Editing an antibody against a Eubacteriales regulator

The target, a predicted transcriptional regulator from Eubacteriales, or possibly one domain of it: MDLQTLLDSRKITKYHLSKISGVPKTTVMDICSGKSSLHKCSAKTVQQLARALDCTMEDIMELGGIPAKPVRKRFSC

The starting antibody Fv: VH: EVQLVQSGAEVKKPGESLKISCKGSGYTSTFLYMHWVRQAPGQRLEWMGSIFLYDGEPAYNQKFKDRFVFSLDTSVSTAYLQISSLKAEDTAVYYCARTSAIQGLYWGQGTTVTVSS VL: DIQMTQSPSSVSASVGDRVTITCSASQGIDSFLNWYQQKPGKAPKLLIYHASRLQSGVPSRFSGSGSGTDFTLTISSLQPEDFATYYCQYHYGPPPTFGGGTKLEIK

Predicted structure:
């Protein structure tokens, strides 16, 4: 399950997640579209998302999947 | 930890009113729903409706549109269920249940309501 | 509207038995299904979320499987504390849609 699928299933918009978490809307959008990898986000960004979604930082990292090798040409958050 | 603590058991007569509270704690500012779920003795869980914690907008199961009112008091992190014109068939345990993003619902302990003459 | 149908409605079993409970959705729901255990006088307790993920603190004898329309909760070796009512629940936006429950009783 990825972040976009989770948000859809809970009726949470990317805008609302940005507001609650303090993570910039563009960063949330980039994560949901695959332009940014959760594995490359700062610990602060991961923690903000975890707090907003009432889950662990490990849960957030799982939404990004565990790549078999480093993902290239993805943006950092 | 997320905790939901409900007000105590109520014994009422038909025609009276009551207000059940559900006080939440142990979560940060989140963008989720509080549900009210009824369980009559020996019966299944029945969703009554929900309230969006962000703006307080309620949504009711059509069965529960007339005598049931959901509300919030964000200053004390408390959701309320008001029941007016109580009937014997309102005898049930009433739960509040908060959504979580990844896992299931977080449940209050329940409030037993007995409506009898 | 999504309908959730549980079967059986009740089952009698002995300690040590393997028990299987099913839940069927009227249309595809991917893996948005949770399982709860409820004991008399208590609130429901989450066992399985997202069809197959075991909640923290829940014994490994509980497992969930399925996707789409057909889902299964399995208890591999019943313990005395497992006698309860079990509910499936479709977890996608409001409303949460519950199955009718399955009562697991001592034989």
């Amino acid at each position: 399950m990825d972040l976009q699928t989770l948000l859809d299933s809970r009726k949470i918009t990317k805008y609302h997640l940005s507001k609650i978490s303090g993570v910039p809307k563009t960063t949330v959008m980039d994560i949901c579209s695959g332009k940014s990898s959760l594995h490359k986000c700062s610990a602060k960004t991961v923690q903000q998302l975890a707090r907003a979604l009432d889950c662990t930082m490990e849960d957030i990292m799982e939404l990004g999947g565990i790549p078999a090798k480093p993902v290239r040409k993805r943006f950092s958050c | 930890e997320v905790q939901l603590v409900q007000s105590g058991a109520e014994v009422k007569k038909p025609g009276e009113s009551l207000k059940i509270s559900c006080k939440g704690s142990g979560y940060t500012s989140t963008f989720l729903y509080m549900h009210w779920v009824r369980q009559a003795p020996g019966q299944r869980l029945e969703w009554m409706g929900s309230i969006f914690l962000y703006d307080g907008e309620p949504a009711y199961n059509q069965k529960f549109k007339d005598r049931f009112v959901f509300s919030l008091d964000t200053s004390v992190s408390t959701a309320y269920l008001q029941i007016s014109s109580l009937k014997a068939e309102d005898t049930a345990v009433y739960y509040c249940a908060r959504t979580s993003a990844i896992q299931g619902l977080y449940w209050g302990q329940g409030t037993t309501v007995t409506v009898s003459s | 509207d999504i309908q959730m149908t549980q079967s059986p409605s009740s089952v009698s079993a002995s300690v040590g038995d393997r028990v299987t409970i099913t839940c069927s959705a009227s249309q595809g729901i991917d893996s948005f299904l949770n399982w709860y255990q409820q004991k008399p006088g208590k609130a429901p307790k989450l066992l399985i979320y997202h069809a197959s993920r075991l909640q923290s603190g829940v014994p490994s004898r509980f497992s969930g499987s399925g996707s789409g329309t057909d889902f299964t909760l399995t208890i591999s070796s019943l313990q005395p504390e497992d006698f309860a009512t079990y509910y499936c629940q479709y977890h996608y936006g409001p409303p949460p849609t519950f199955g009718g429950g399955t009562k697991l009783e001592i034989k």

The site is largely helical. The heavy chain meets the target's Ile12, His16, Ile20 and Asp54, the light chain meets Met1, Ser9 and Glu62, and both reach Arg10. Binder residues are marked heavy or light, all others belong to the target, and numbering is sequential along each chain. All structures and binding outcomes here are computed, not measured. Each mutant is made from, and compared with, the best design so far.

Heavy Leu32 rests against the target's Ile12. What does aspartate in its place do to affinity?

Prediction: It reduces it. No reliable pose emerges, but a charge is probably a poor partner for isoleucine's hydrocarbon side chain.

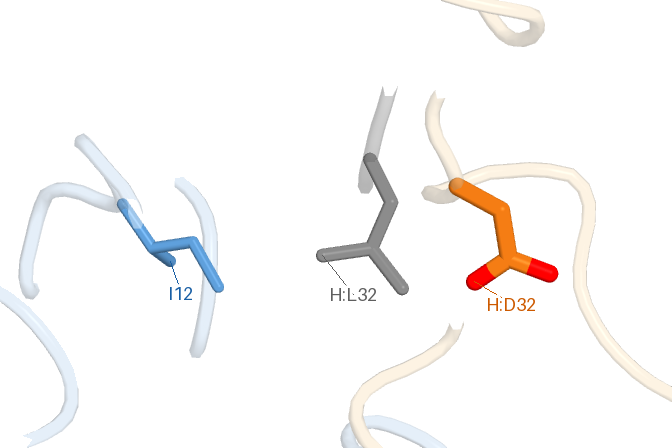
Aspartate (orange) in place of heavy Leu32 (gray), overlaid on the earlier pose beside the target's Ile12 (blue). Here and below, any dashes link polar atoms that lie close in one sampled model; the discussion ignores those that don't recur across predictions.

Light Phe32 lies against Met1, Thr5 and Ser9. Does methionine in its place bring stronger binding?

Prediction: No, binding weakens, and the pose is uncertain. A flexible chain may cover this patch less well than a flat ring.

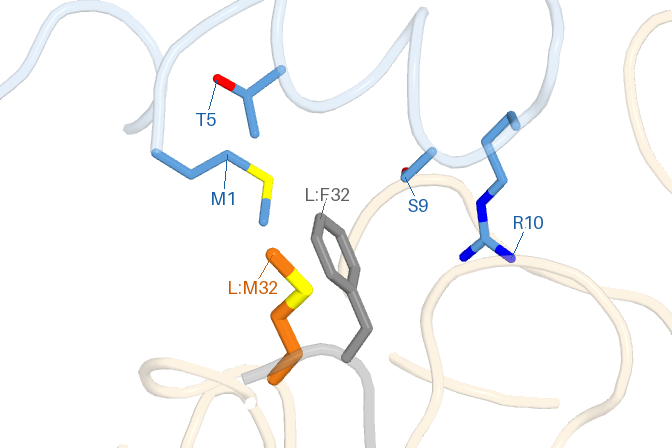
Methionine in place of light Phe32, with the target's Met1, Thr5, Ser9 and Arg10.

Heavy Arg98 forms a salt bridge with the target's Asp54. How does a mutant with alanine in its place rank?

Prediction: Below the starting design. Its pose is unresolved, but alanine cannot pair with a carboxylate, which likely explains the loss.

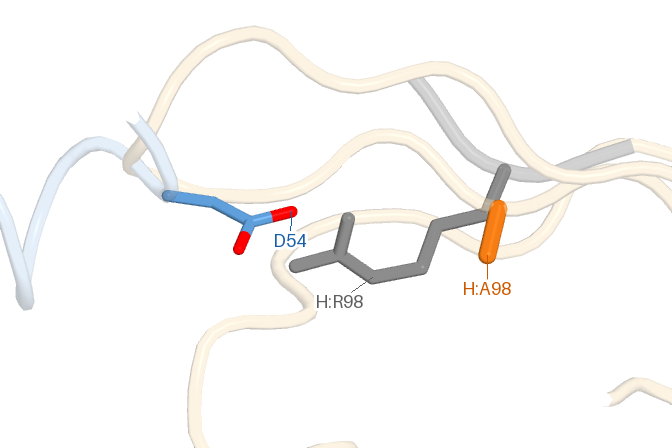
Alanine in place of heavy Arg98, overlaid on the earlier pose with the target's Asp54.

Light Tyr92 leans on Ser9. What happens to binding with phenylalanine in its place?

Prediction: Binding decreases, with no dependable pose. Only the hydroxyl is removed, so it may suit this polar surface, though the contacts show no specific role for it.

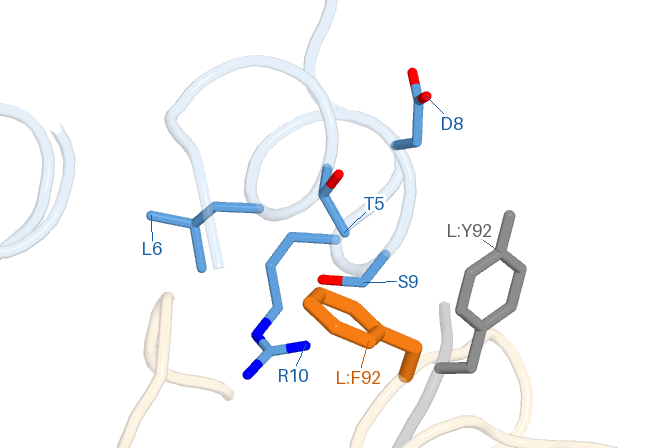
Phenylalanine in place of light Tyr92, overlaid on the earlier pose near the target's Asp8, Ser9 and Arg10.

Heavy Phe31 touches Ile12, His16 and Ile20. Is leucine in its place bad news for binding?

Prediction: No, it is very good news, and this mutant becomes the best design so far. Leucine keeps those partners and adds Leu17 and Ala52, suggesting that a smaller, branched side chain settles further into this hydrophobic pocket. Heavy Thr28 loses its hydrogen bond to the Arg51 backbone, but heavy Ser29 now meets Ala52, heavy Phe52 meets His16, and heavy Tyr54 meets Ile20.

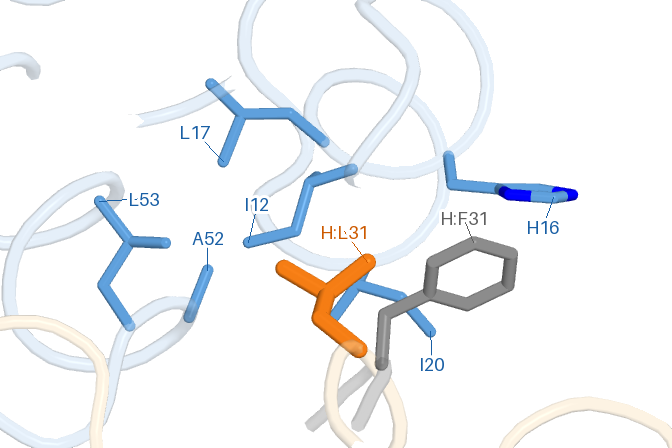
Leucine in place of heavy Phe31, with the target's Ile12, His16, Leu17, Ile20 and Ala52.

Heavy Gln103 only grazes Arg10. What does isoleucine in its place do to affinity?

Prediction: It reduces it sharply. Isoleucine finds no lasting partner. Heavy Ala101 gains Cys55, but heavy Leu32 loses Ile12, heavy Ile102 loses Leu6, and light Phe32 loses Met1. Glutamine may help position the loop and its neighbours.

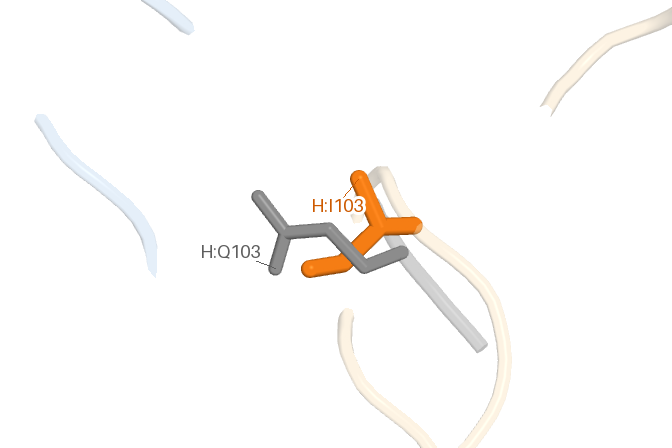
Isoleucine in place of heavy Gln103, with no target residue near enough to draw.

Light Pro96 has no consistent contact with the target. Does tyrosine in its place bring stronger binding?

Prediction: No, binding weakens. Tyrosine merely brushes Ser9, and heavy Leu32 leaves Ile12. Proline's rigidity may be worth more than the added reach.

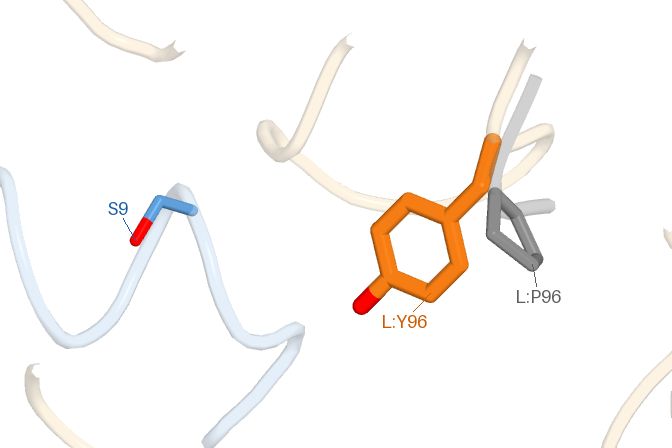
Tyrosine in place of light Pro96, with the target's Ser9.

Light His91 makes a backbone hydrogen bond with Arg10. How does a mutant with serine in its place rank?

Prediction: Above the best design so far, so serine is carried forward alongside heavy Leu31. It only skims Ser9 and Arg10, and heavy Leu32 loses Ile12, so these contacts do not explain the gain. A smaller residue may leave Arg10 more room.

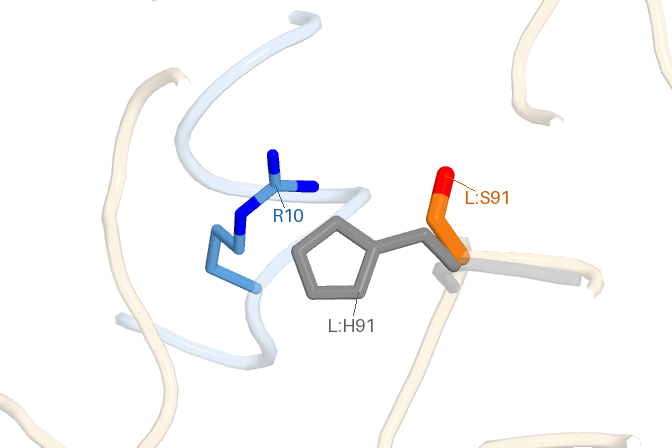
Serine in place of light His91, with the target's Arg10.

Heavy Tyr54 now covers His16 and Ile20. What happens to binding with aspartate in its place?

Prediction: Binding decreases greatly. Aspartate hardly reaches His16, Lys19 or Ile20. The nearby lysine's opposite charge apparently cannot make up for losing the ring's broad surface.

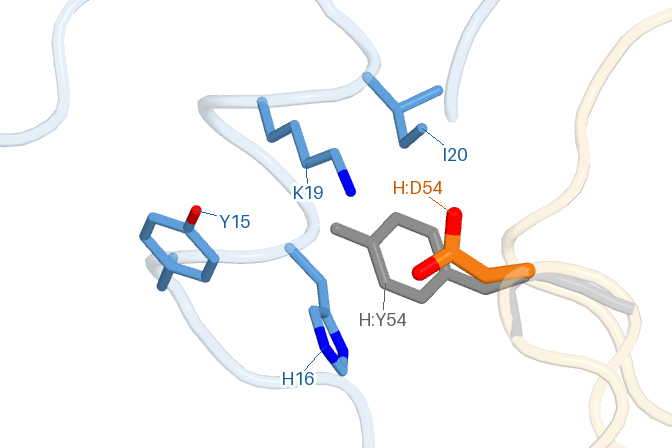
Aspartate in place of heavy Tyr54, with the target's Tyr15, His16, Lys19 and Ile20.

Heavy Ile102 nestles among Leu6, Cys55 and Asp59. Is tyrosine in its place bad news for binding?

Prediction: Yes, very bad news. Tyrosine gives up those partners for Met1, probably because it is too large for the recess. Heavy Leu31 also loses Ala52 and heavy Tyr33 loses its packing on Lys11, and new contacts from heavy Leu32 and light Pro94 do not compensate.

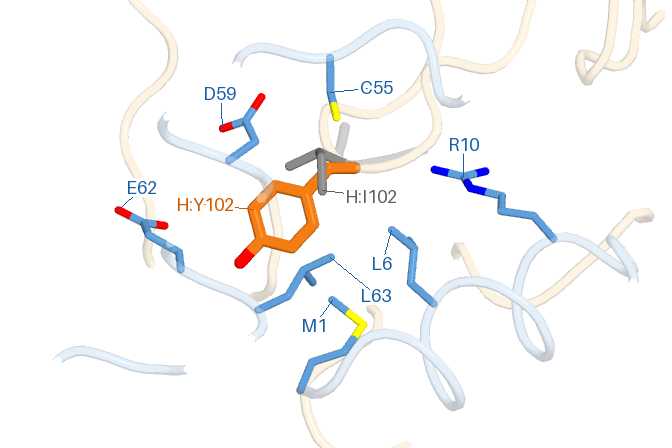
Tyrosine in place of heavy Ile102, with target residues including Met1, Leu6, Cys55 and Asp59.

Heavy Thr30 makes glancing contact with Ile20. What does leucine in its place do to affinity?

Prediction: It reduces it. Leucine gains no stable contact, so its extra hydrophobic surface seems to go unused. The contacts say little more about the drop.

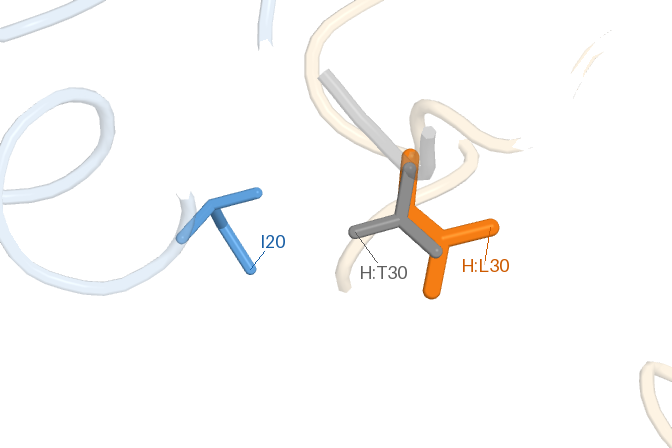
Leucine in place of heavy Thr30, with the target's Ile20.

Light Tyr92 now spans Asp8 and Ser9. Does leucine in its place bring stronger binding?

Prediction: No, binding weakens greatly. Leucine retains only Ser9. Heavy Tyr33 shifts from Lys11 to Arg10 and heavy Phe52 leaves His16, while heavy Leu32 picks up the target's Asp54. Taken with the phenylalanine mutant, this suggests that both ring and hydroxyl are useful.

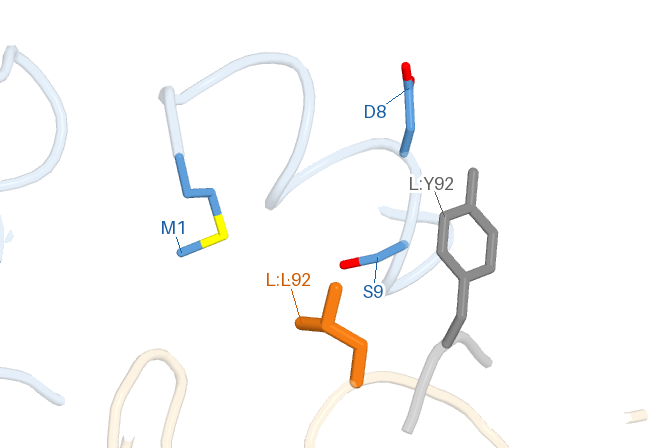
Leucine in place of light Tyr92, with the target's Met1, Asp8 and Ser9.

Heavy Ser100 makes a backbone hydrogen bond with Arg10. How does a mutant with asparagine in its place rank?

Prediction: Far below the best design so far. The bond disappears and nothing steady replaces it. Since the bond uses the main chain, the larger side chain probably acts by shifting the loop.

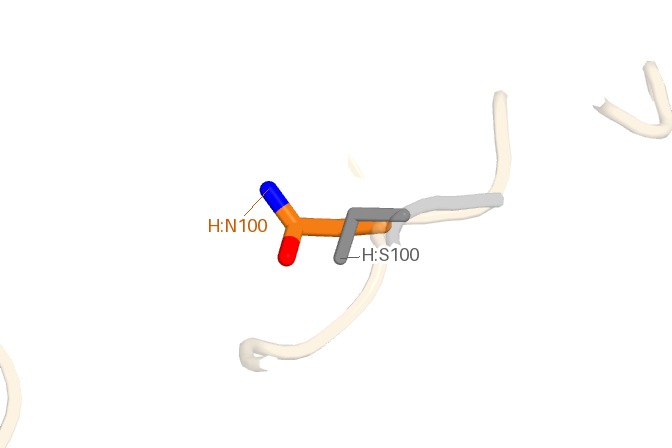
Asparagine in place of heavy Ser100, with no target residue near enough to draw.

Heavy Ile102 sits against Leu6, Cys55 and Asp59. What happens to binding with leucine in its place?

Prediction: Binding stays about the same, and isoleucine is retained. Leucine keeps Leu6 and Asp59 but lets go of Cys55, while light Ser91 gains a backbone hydrogen bond with Arg10. Aliphatic character and size seem to matter more here than the branching pattern.

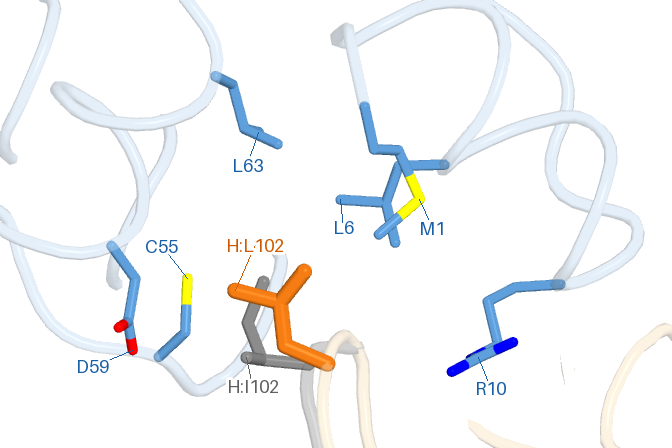
Leucine in place of heavy Ile102, with target residues including Leu6, Cys55 and Asp59.

Heavy Ser29 hydrogen-bonds to the Ala52 backbone. Is asparagine in its place bad news for binding?

Prediction: Yes, very bad news. The bond gives way to faint contacts with Ile20 and the target's stretch from Arg51 to Asp54. Serine's short reach likely places its hydroxyl where a longer amide cannot fit.

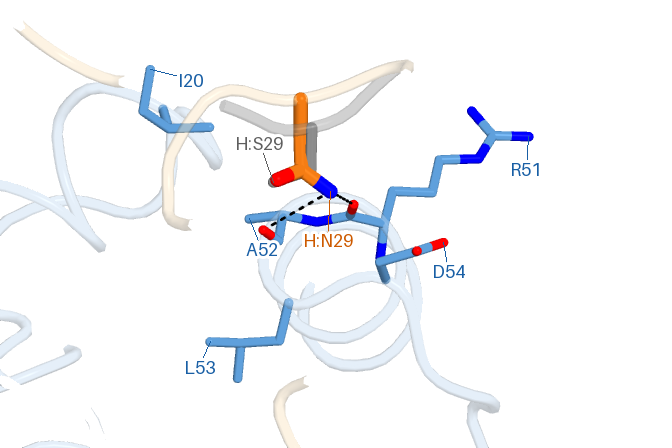
Asparagine in place of heavy Ser29, with the target's Ile20, Arg51, Ala52, Leu53 and Asp54.

Heavy Leu31 is surrounded by Ile12, His16, Leu17, Ile20 and Ala52. What does glutamine in its place do to affinity?

Prediction: It reduces it sharply, leaving no trustworthy pose. Glutamine is similar in size, but burying its amide among mostly nonpolar residues is probably costly.

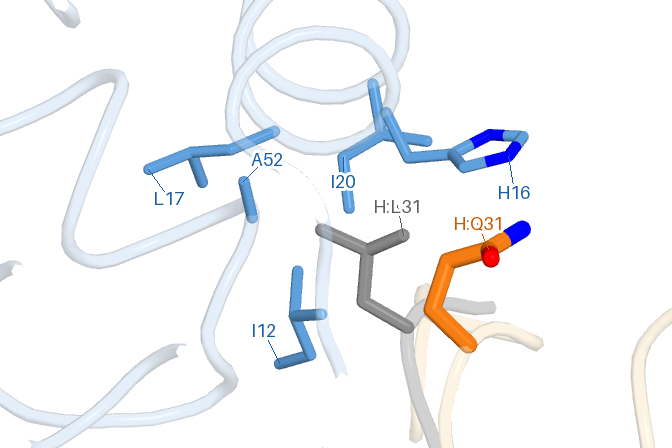
Glutamine in place of heavy Leu31, with the target's Ile12, His16, Leu17, Ile20 and Ala52.

Heavy Tyr27 just brushes the target's Asp54. Does lysine in its place bring stronger binding?

Prediction: No, binding weakens. Lysine ends up near Arg51, where the positive charges likely repel. Heavy Tyr54 gains a hydrogen bond to Lys19, but heavy Tyr33 loses its bond to the Lys11 backbone.

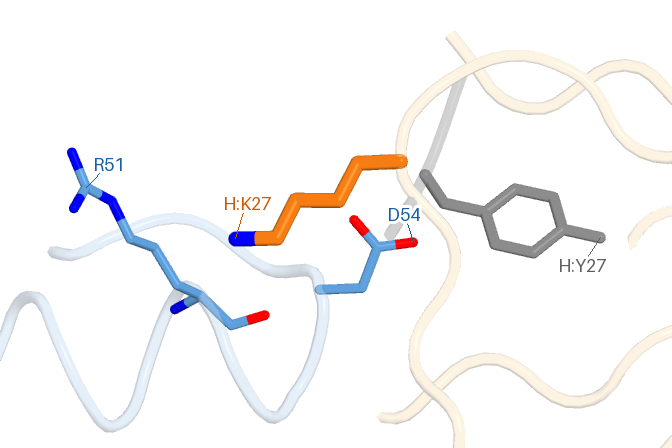
Lysine in place of heavy Tyr27, with the target's Arg51 and Asp54.

Heavy Tyr54 lies across His16 and Ile20. How does a mutant with asparagine in its place rank?

Prediction: Far below the best design so far. Asparagine scarcely meets either residue, and a new backbone hydrogen bond between light Ser91 and Arg10 does not compensate. Neutral asparagine and charged aspartate both fare badly, which points to the missing ring as the cause.

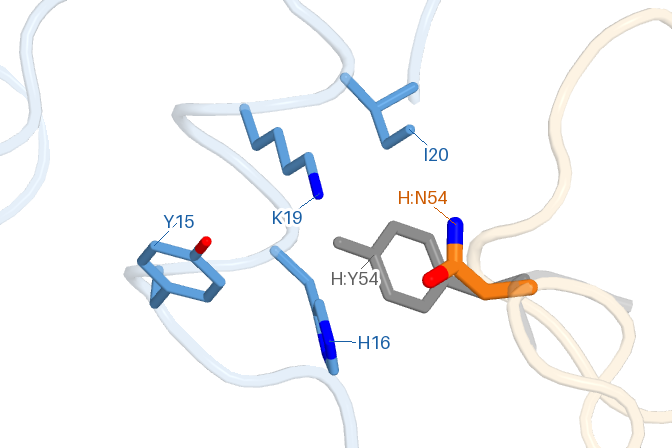
Asparagine in place of heavy Tyr54, with the target's Tyr15, His16, Lys19 and Ile20.

The best design overall has leucine in place of heavy Phe31 and serine in place of light His91. It has a confidently modelled interface and is predicted to bind far better than the start.

Its sequence: VH: EVQLVQSGAEVKKPGESLKISCKGSGYTSTLLYMHWVRQAPGQRLEWMGSIFLYDGEPAYNQKFKDRFVFSLDTSVSTAYLQISSLKAEDTAVYYCARTSAIQGLYWGQGTTVTVSS VL: DIQMTQSPSSVSASVGDRVTITCSASQGIDSFLNWYQQKPGKAPKLLIYHASRLQSGVPSRFSGSGSGTDFTLTISSLQPEDFATYYCQYSYGPPPTFGGGTKLEIK

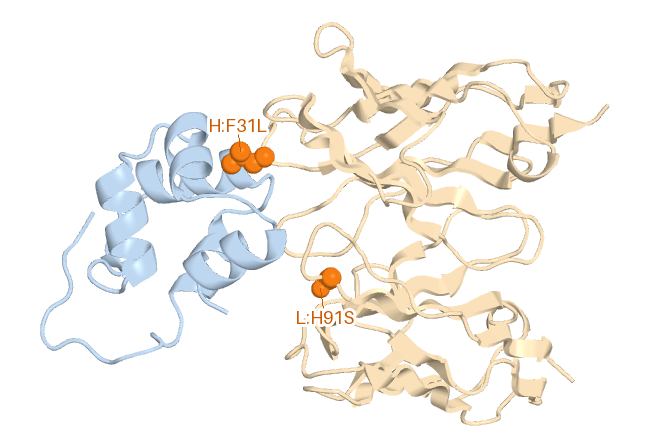
The final complex, with the target pale blue, the binder pale orange and the changed side chains as orange spheres.

Against this target, the predictions favor aliphatic side chains in two recesses: leucine at heavy 31 among Ile12, Leu17 and Ile20, and isoleucine or leucine at heavy 102 beside Leu6. They favor rings on the neighbouring surfaces, with tyrosine at heavy 54 over His16 and Ile20, tyrosine at light 92 over Asp8 and Ser9, and phenylalanine at light 32 by Met1. Serine suits heavy 29, which bonds to the Ala52 backbone, and both heavy 100 and light 91 near Arg10. Arginine at heavy 98 pairs with the target's Asp54. Light Arg53 likewise pairs with Glu62, though it was never varied.

The predictions disfavor aromatic bulk in either recess, glutamine at heavy 31, aspartate at heavy 32, small polar residues at heavy 54, asparagine at heavy 29 or 100, and positive charge near Arg51. They also favor keeping heavy Thr30, heavy Gln103 and light Pro96, where more hydrophobic replacements lower computed binding even though the originals have little contact with the target.